# Side-chain changes in a minibinder for a leafhopper peptidoglycan-recognition protein

The target was peptidoglycan-recognition protein LF-like isoform X1, from Macrosteles quadrilineatus.

Target sequence: MPILHDDPAMYISLVTKAEWEGKPALGDLPPVEPPVPFVRYTYTSTETCKTLEHCSRIMQDLQKYDTEEKGLPDIRYNFVVGGDGKVYEGRGWEKDAQRPPEFDHLKGKCIDIAYCGNYKDENPPMKMLKAGLNCLTQGLKYQHISPCFEVVPYNFTGQAEEQSDQLENQSLPDSTEQKPE

Starting binder: MEEIEKRFLEEIEKIDNPIIARMLRSFFSYLLYRFERRIKKGSVSEEDVFDYLSKVYSELYELLSEKEEILQ

All structures were computer models, and all effects on binding were predicted from them rather than measured.

## Helix 2 and the target's loops

Trial 1 combined R22T in binder helix 2 with L63T in helix 3, and binding was predicted to deteriorate versus the starting design, the first incumbent. Arg22 had hydrogen-bonded to the backbone of target Pro147 and rested against Cys148 and Phe149, while Leu63 had lain against target Lys130 and Asn134. Both threonines only grazed the target, and binder Lys41 lost its salt bridge to target Asp121. Lost contact probably explained the result, though neither change could be blamed alone.

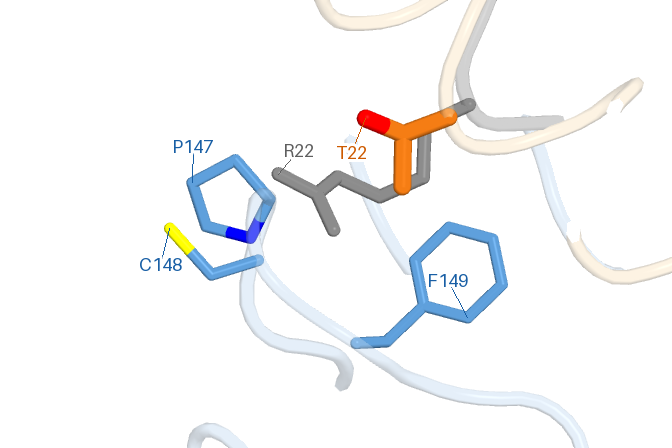
R22T beside target Pro147, Cys148 and Phe149, with the old side chain gray, the new one orange and target residues blue. In every panel, a dashed line is a polar contact in that particular model; the text follows the consensus of the predictions, so the two can differ.

In trial 2, Y30D and R34I, both in helix 2, were predicted to render the binder more potent. Arg34 had hydrogen-bonded to target Asn123 and the Tyr119 backbone, whereas Ile34 settled against the loop from Asp121 to Asn123. Asp30 gave up the tyrosine's contact with target Tyr154. A compact hydrophobic group may have suited that loop better than a flexible, charged one, but the changes were not separated. Both were carried forward.

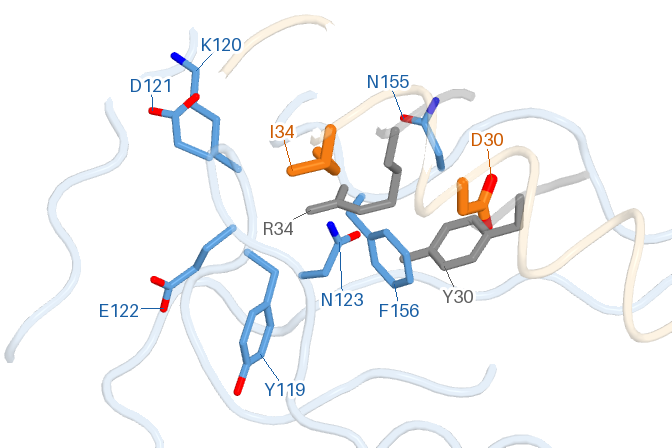
R34I and Y30D, with target Tyr119 through Asn123, Asn155 and Phe156.

R37E, in trial 3, appeared detrimental to predicted binding. Arg37, on helix 2, had formed a salt bridge with target Asp121 and a hydrogen bond to the Lys120 backbone. Glutamate made no lasting contact. The attraction to Asp121 apparently outweighed the cost of holding arginine near the positive Lys120, and Arg37 stayed.

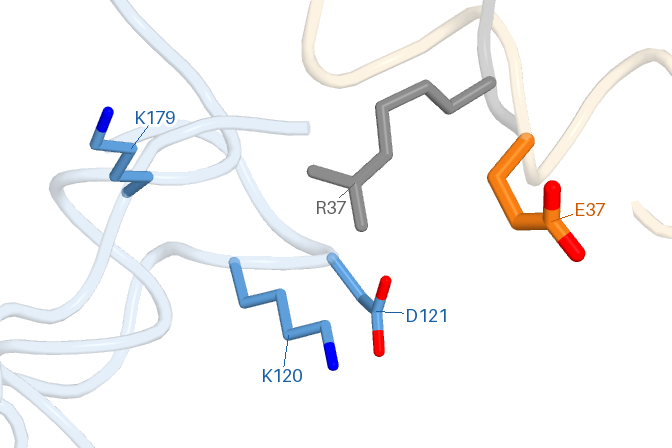
R37E near target Lys120, Asp121 and Lys179.

Trial 4 paired F27Y with R37G, both in helix 2, and modelled binding deteriorated versus the incumbent. Tyr27 kept the phenylalanine's contacts with target Tyr41, Leu129 and Leu133 and added hydrogen bonds, including to target Tyr41 and Tyr115. Gly37, however, abandoned the Asp121 salt bridge. That loss, together with glycine's poor helix propensity, could have masked any effect of the tyrosine. Neither change was kept.

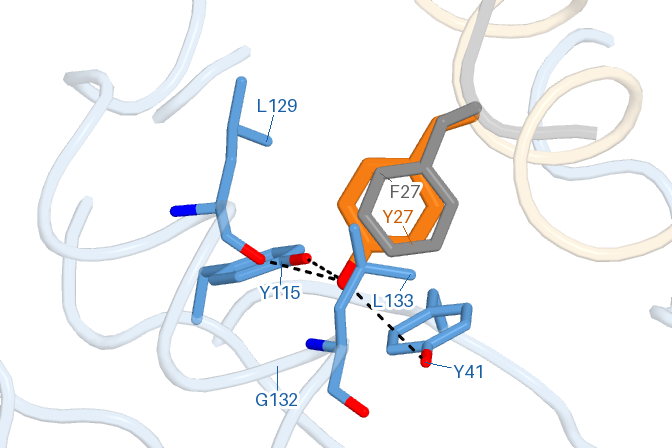
F27Y among target Tyr41, Tyr115, Leu129 and Leu133.

D30E and E36D, the helix 2 changes of trial 5, were expected to leave the binder about as potent as the incumbent. The longer Glu30 reached target Pro153 and Tyr154 and hydrogen-bonded to the latter's backbone, while position 36 stayed clear of the target with either acid. The added contacts brought no evident gain, and the incumbent stood.

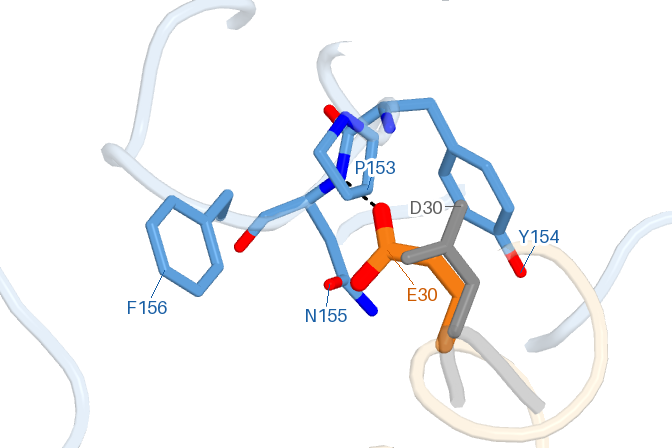
D30E alongside target Pro153 through Phe156.

## The surface around target Leu129 and Lys130

F27L, in trial 6, appeared strongly beneficial to predicted binding. Phe27 had touched target Tyr41, Leu129 and Leu133, whereas leucine touched only Leu133, so the contacts alone did not explain the gain. Possibly the smaller, still hydrophobic side chain let helix 2 sit more comfortably than a rigid ring had. This design became the incumbent.

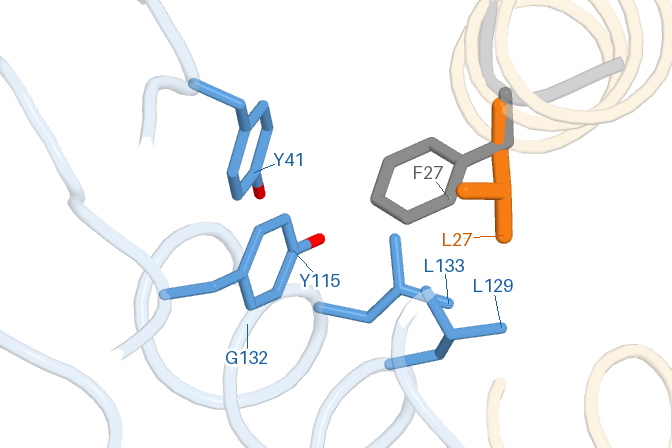
F27L with target Tyr41, Tyr115, Leu129 and Leu133.

Trial 7 made E59D in helix 3, and computed binding deteriorated sharply. Glu59 had lain against target Met126 and Lys130 and formed a salt bridge with the lysine. The variant could not be placed reliably on the target, so its contacts were unknown. Aspartate keeps the charge but is a methylene shorter, and it may have lacked the reach. Glu59 was retained.

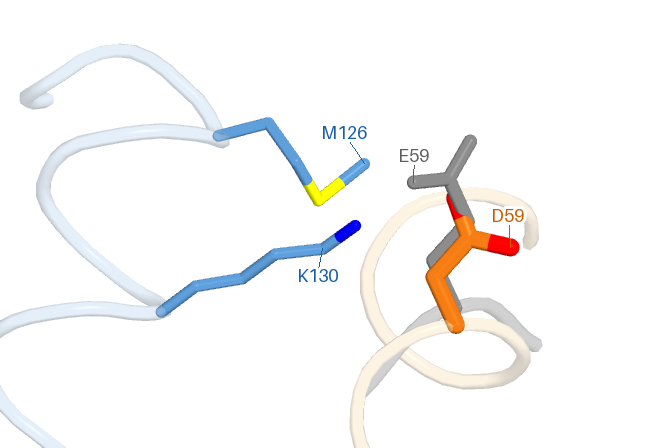
E59D, laid onto the earlier design's pose, near target Met126 and Lys130.

In trial 8, M23V and F35W in helix 2 were predicted to leave potency roughly unchanged. Val23 kept the methionine's contacts with target Leu136 and Phe149 but lost Leu133. Trp35 hydrogen-bonded to target Asn123, which phenylalanine had simply touched. Elsewhere, binder Tyr52 gained a hydrogen bond to Asn123 and Leu31 lost one. Gains and losses may have cancelled, and the pair was not adopted.

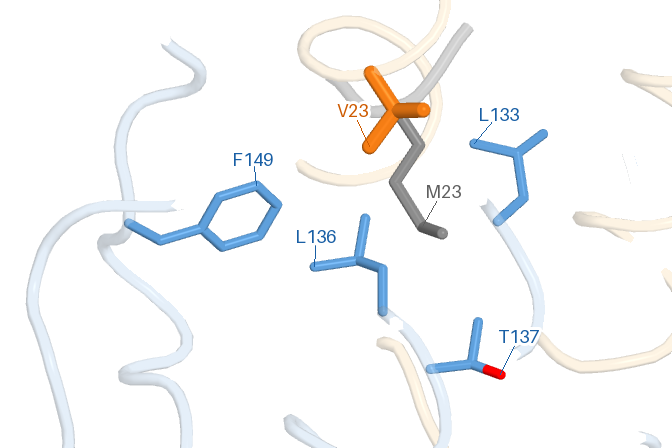
M23V near target Leu133, Leu136, Thr137 and Phe149.

L31A, in trial 9, appeared detrimental to modelled binding. Leu31, on helix 2, had rested against target Asn123 and Leu129, with a backbone hydrogen bond to Asn123. Alanine merely brushed the asparagine. New contacts from binder Tyr52 apparently failed to make up for the missing hydrophobic bulk, and leucine stayed.

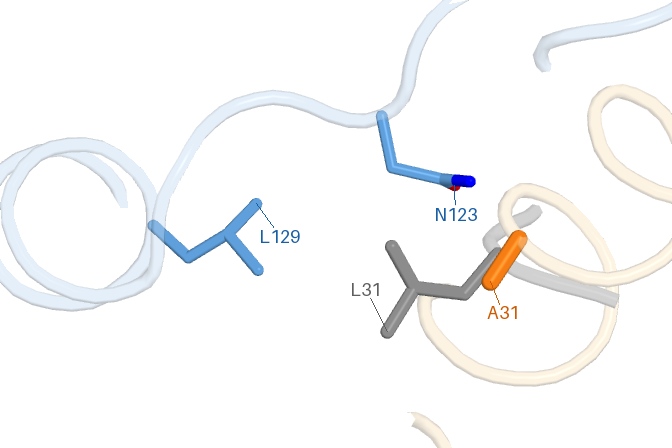
L31A beside target Asn123 and Leu129.

## Helix 3 and the region around target Tyr154

Trial 10 combined D30N in helix 2 with L64F in helix 3, and binding was predicted to deteriorate. In the incumbent, Asp30 now touched target Tyr154 and hydrogen-bonded to its backbone. Asparagine did the same and added Pro153, while Phe64 met target Leu133 as leucine had. Binder Met23 and Leu60 lost contact with target Leu133 and Met126, respectively, hinting at disturbed packing, though other contacts were gained. The cause remained uncertain, and both changes were dropped.

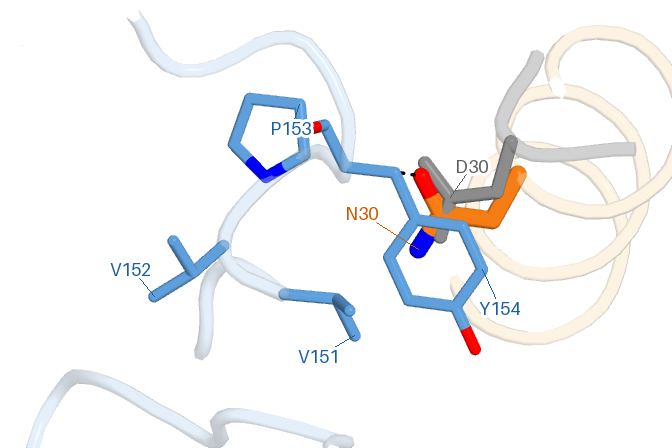
D30N alongside target Val151 through Tyr154.

L64M, in trial 11, was expected to render the binder less potent than the incumbent. Methionine still met target Leu133, but binder Leu31 lost its backbone hydrogen bond to target Asn123, and binder Leu63 lost contact with target Asn134. Leucine's branched shape may have supported the surrounding packing better, and it was kept.

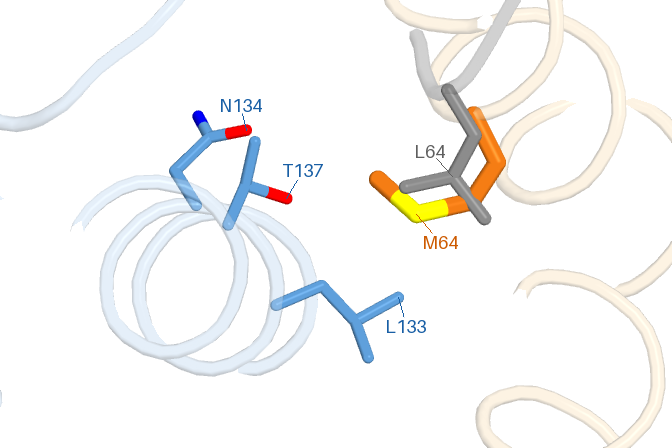
L64M near target Leu133, Asn134 and Thr137.

L71V, in trial 12, appeared severely detrimental to predicted binding. In the loop after helix 3, both the leucine and the shorter valine touched target Thr137. The contacts did not account for so large an effect, and the incumbent was unchanged.

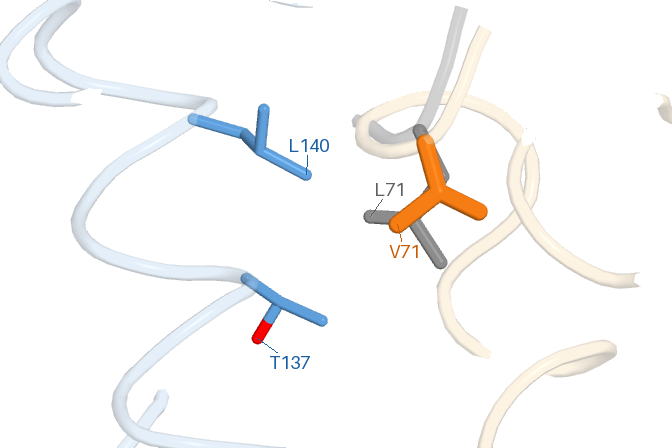
L71V beside target Thr137 and Leu140.

Trial 13 made D30G in helix 2, and computed binding held about steady. Glycine lost the aspartate's contact and hydrogen bond with target Tyr154 and only skimmed Asn123. Together with trial 5, this suggested that those interactions contributed little overall. Asp30 remained in the incumbent.

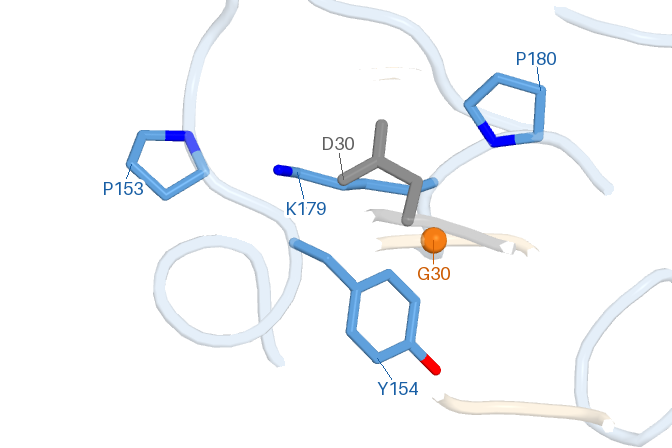
D30G near target Pro153, Tyr154, Lys179 and Pro180.

## The edges of the interface

In trial 14, R22H was predicted to render the binder more potent. Histidine kept the arginine's contact with target Phe149, but hydrogen-bonded to the backbone of Phe149 instead of Pro147. Its ring may have offered both packing and a hydrogen bond with less flexibility than arginine, a combination that threonine had not supplied. His22 was carried forward.

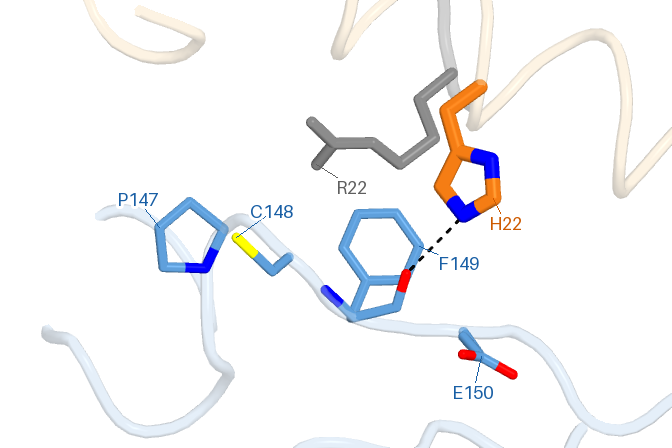
R22H beside target Pro147 through Glu150.

I70V, in trial 15, appeared highly detrimental to modelled binding. Ile70, at the end of helix 3, had nestled among target Met10, Thr137 and Lys141. With valine, no trustworthy arrangement of the complex emerged. The extra carbon of isoleucine may have been needed to fill this site, and Ile70 stayed.

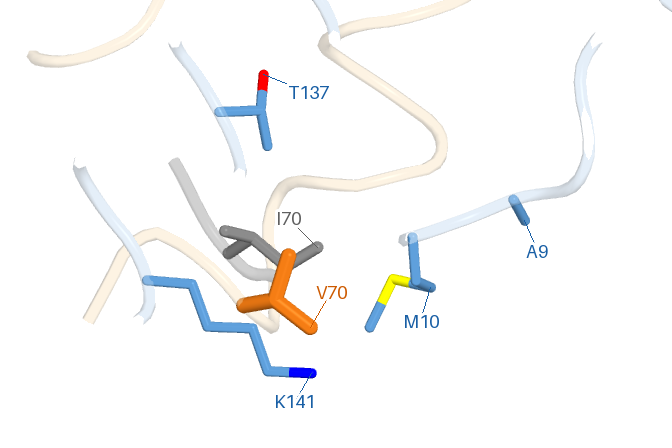
I70V with target Ala9, Met10, Thr137 and Lys141.

Trial 16 made I34L in helix 2, and binding was predicted to deteriorate steeply. Ile34 had lain along target Asp121, Glu122 and Asn123, whereas leucine touched Asn123 and Phe156. The binder shifted, its Leu27 lost contact with target Leu133, and its Leu31 lost the backbone hydrogen bond to Asn123. Because the two side chains are isomers, the position of the branch probably mattered more than size. The change was discarded.

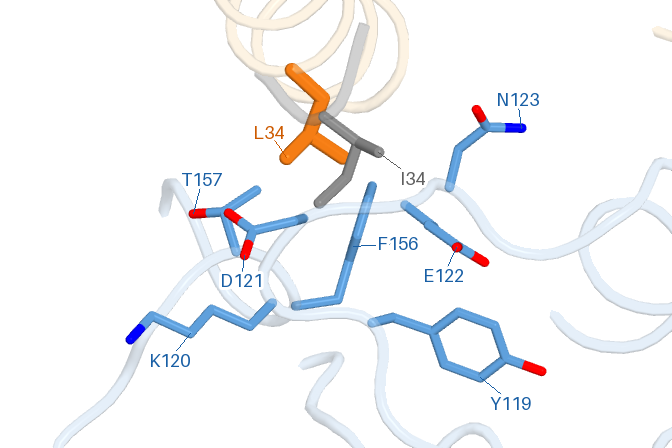
I34L with target Tyr119 through Asn123, Phe156 and Thr157.

## What the target wants from a binder

The best design came from trial 14 and carried R22H, F27L, Y30D and R34I. Its interface was modelled with confidence, and its predicted binding was far better than that of the starting design.

Final binder: MEEIEKRFLEEIEKIDNPIIAHMLRSLFSDLLYIFERRIKKGSVSEEDVFDYLSKVYSELYELLSEKEEILQ

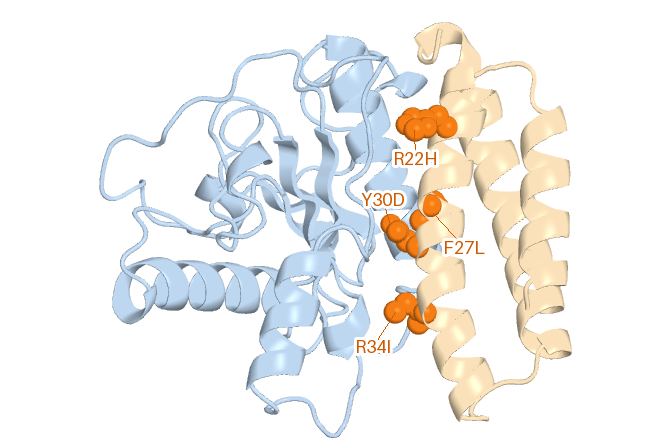
The final complex, with the target pale blue, the binder pale orange and side chains that differ from the start shown as orange spheres.

On binder helix 2, the predictions favored histidine at 22 against target Phe149, leucine at 27 against Leu133, and leucine at 31 against Asn123 and Leu129. They also favored beta-branched isoleucine at 34 along the target's Asp121 loop and arginine at 37 to pair with Asp121. Position 30 was comparatively tolerant.

On helix 3 and the following loop, they favored glutamate at 59 to reach target Lys130, leucine at 64 against Leu133, isoleucine at 70 between Met10, Thr137 and Lys141, and leucine at 71 against Thr137.

The predictions argued against phenylalanine at 27, reversing the charge at 37, and shortening the side chains at 31, 59, 70 or 71. Even the conservative swaps at 34 and 64 were unfavorable, so preserving a residue's chemical class was no substitute for matching its length and shape to the site.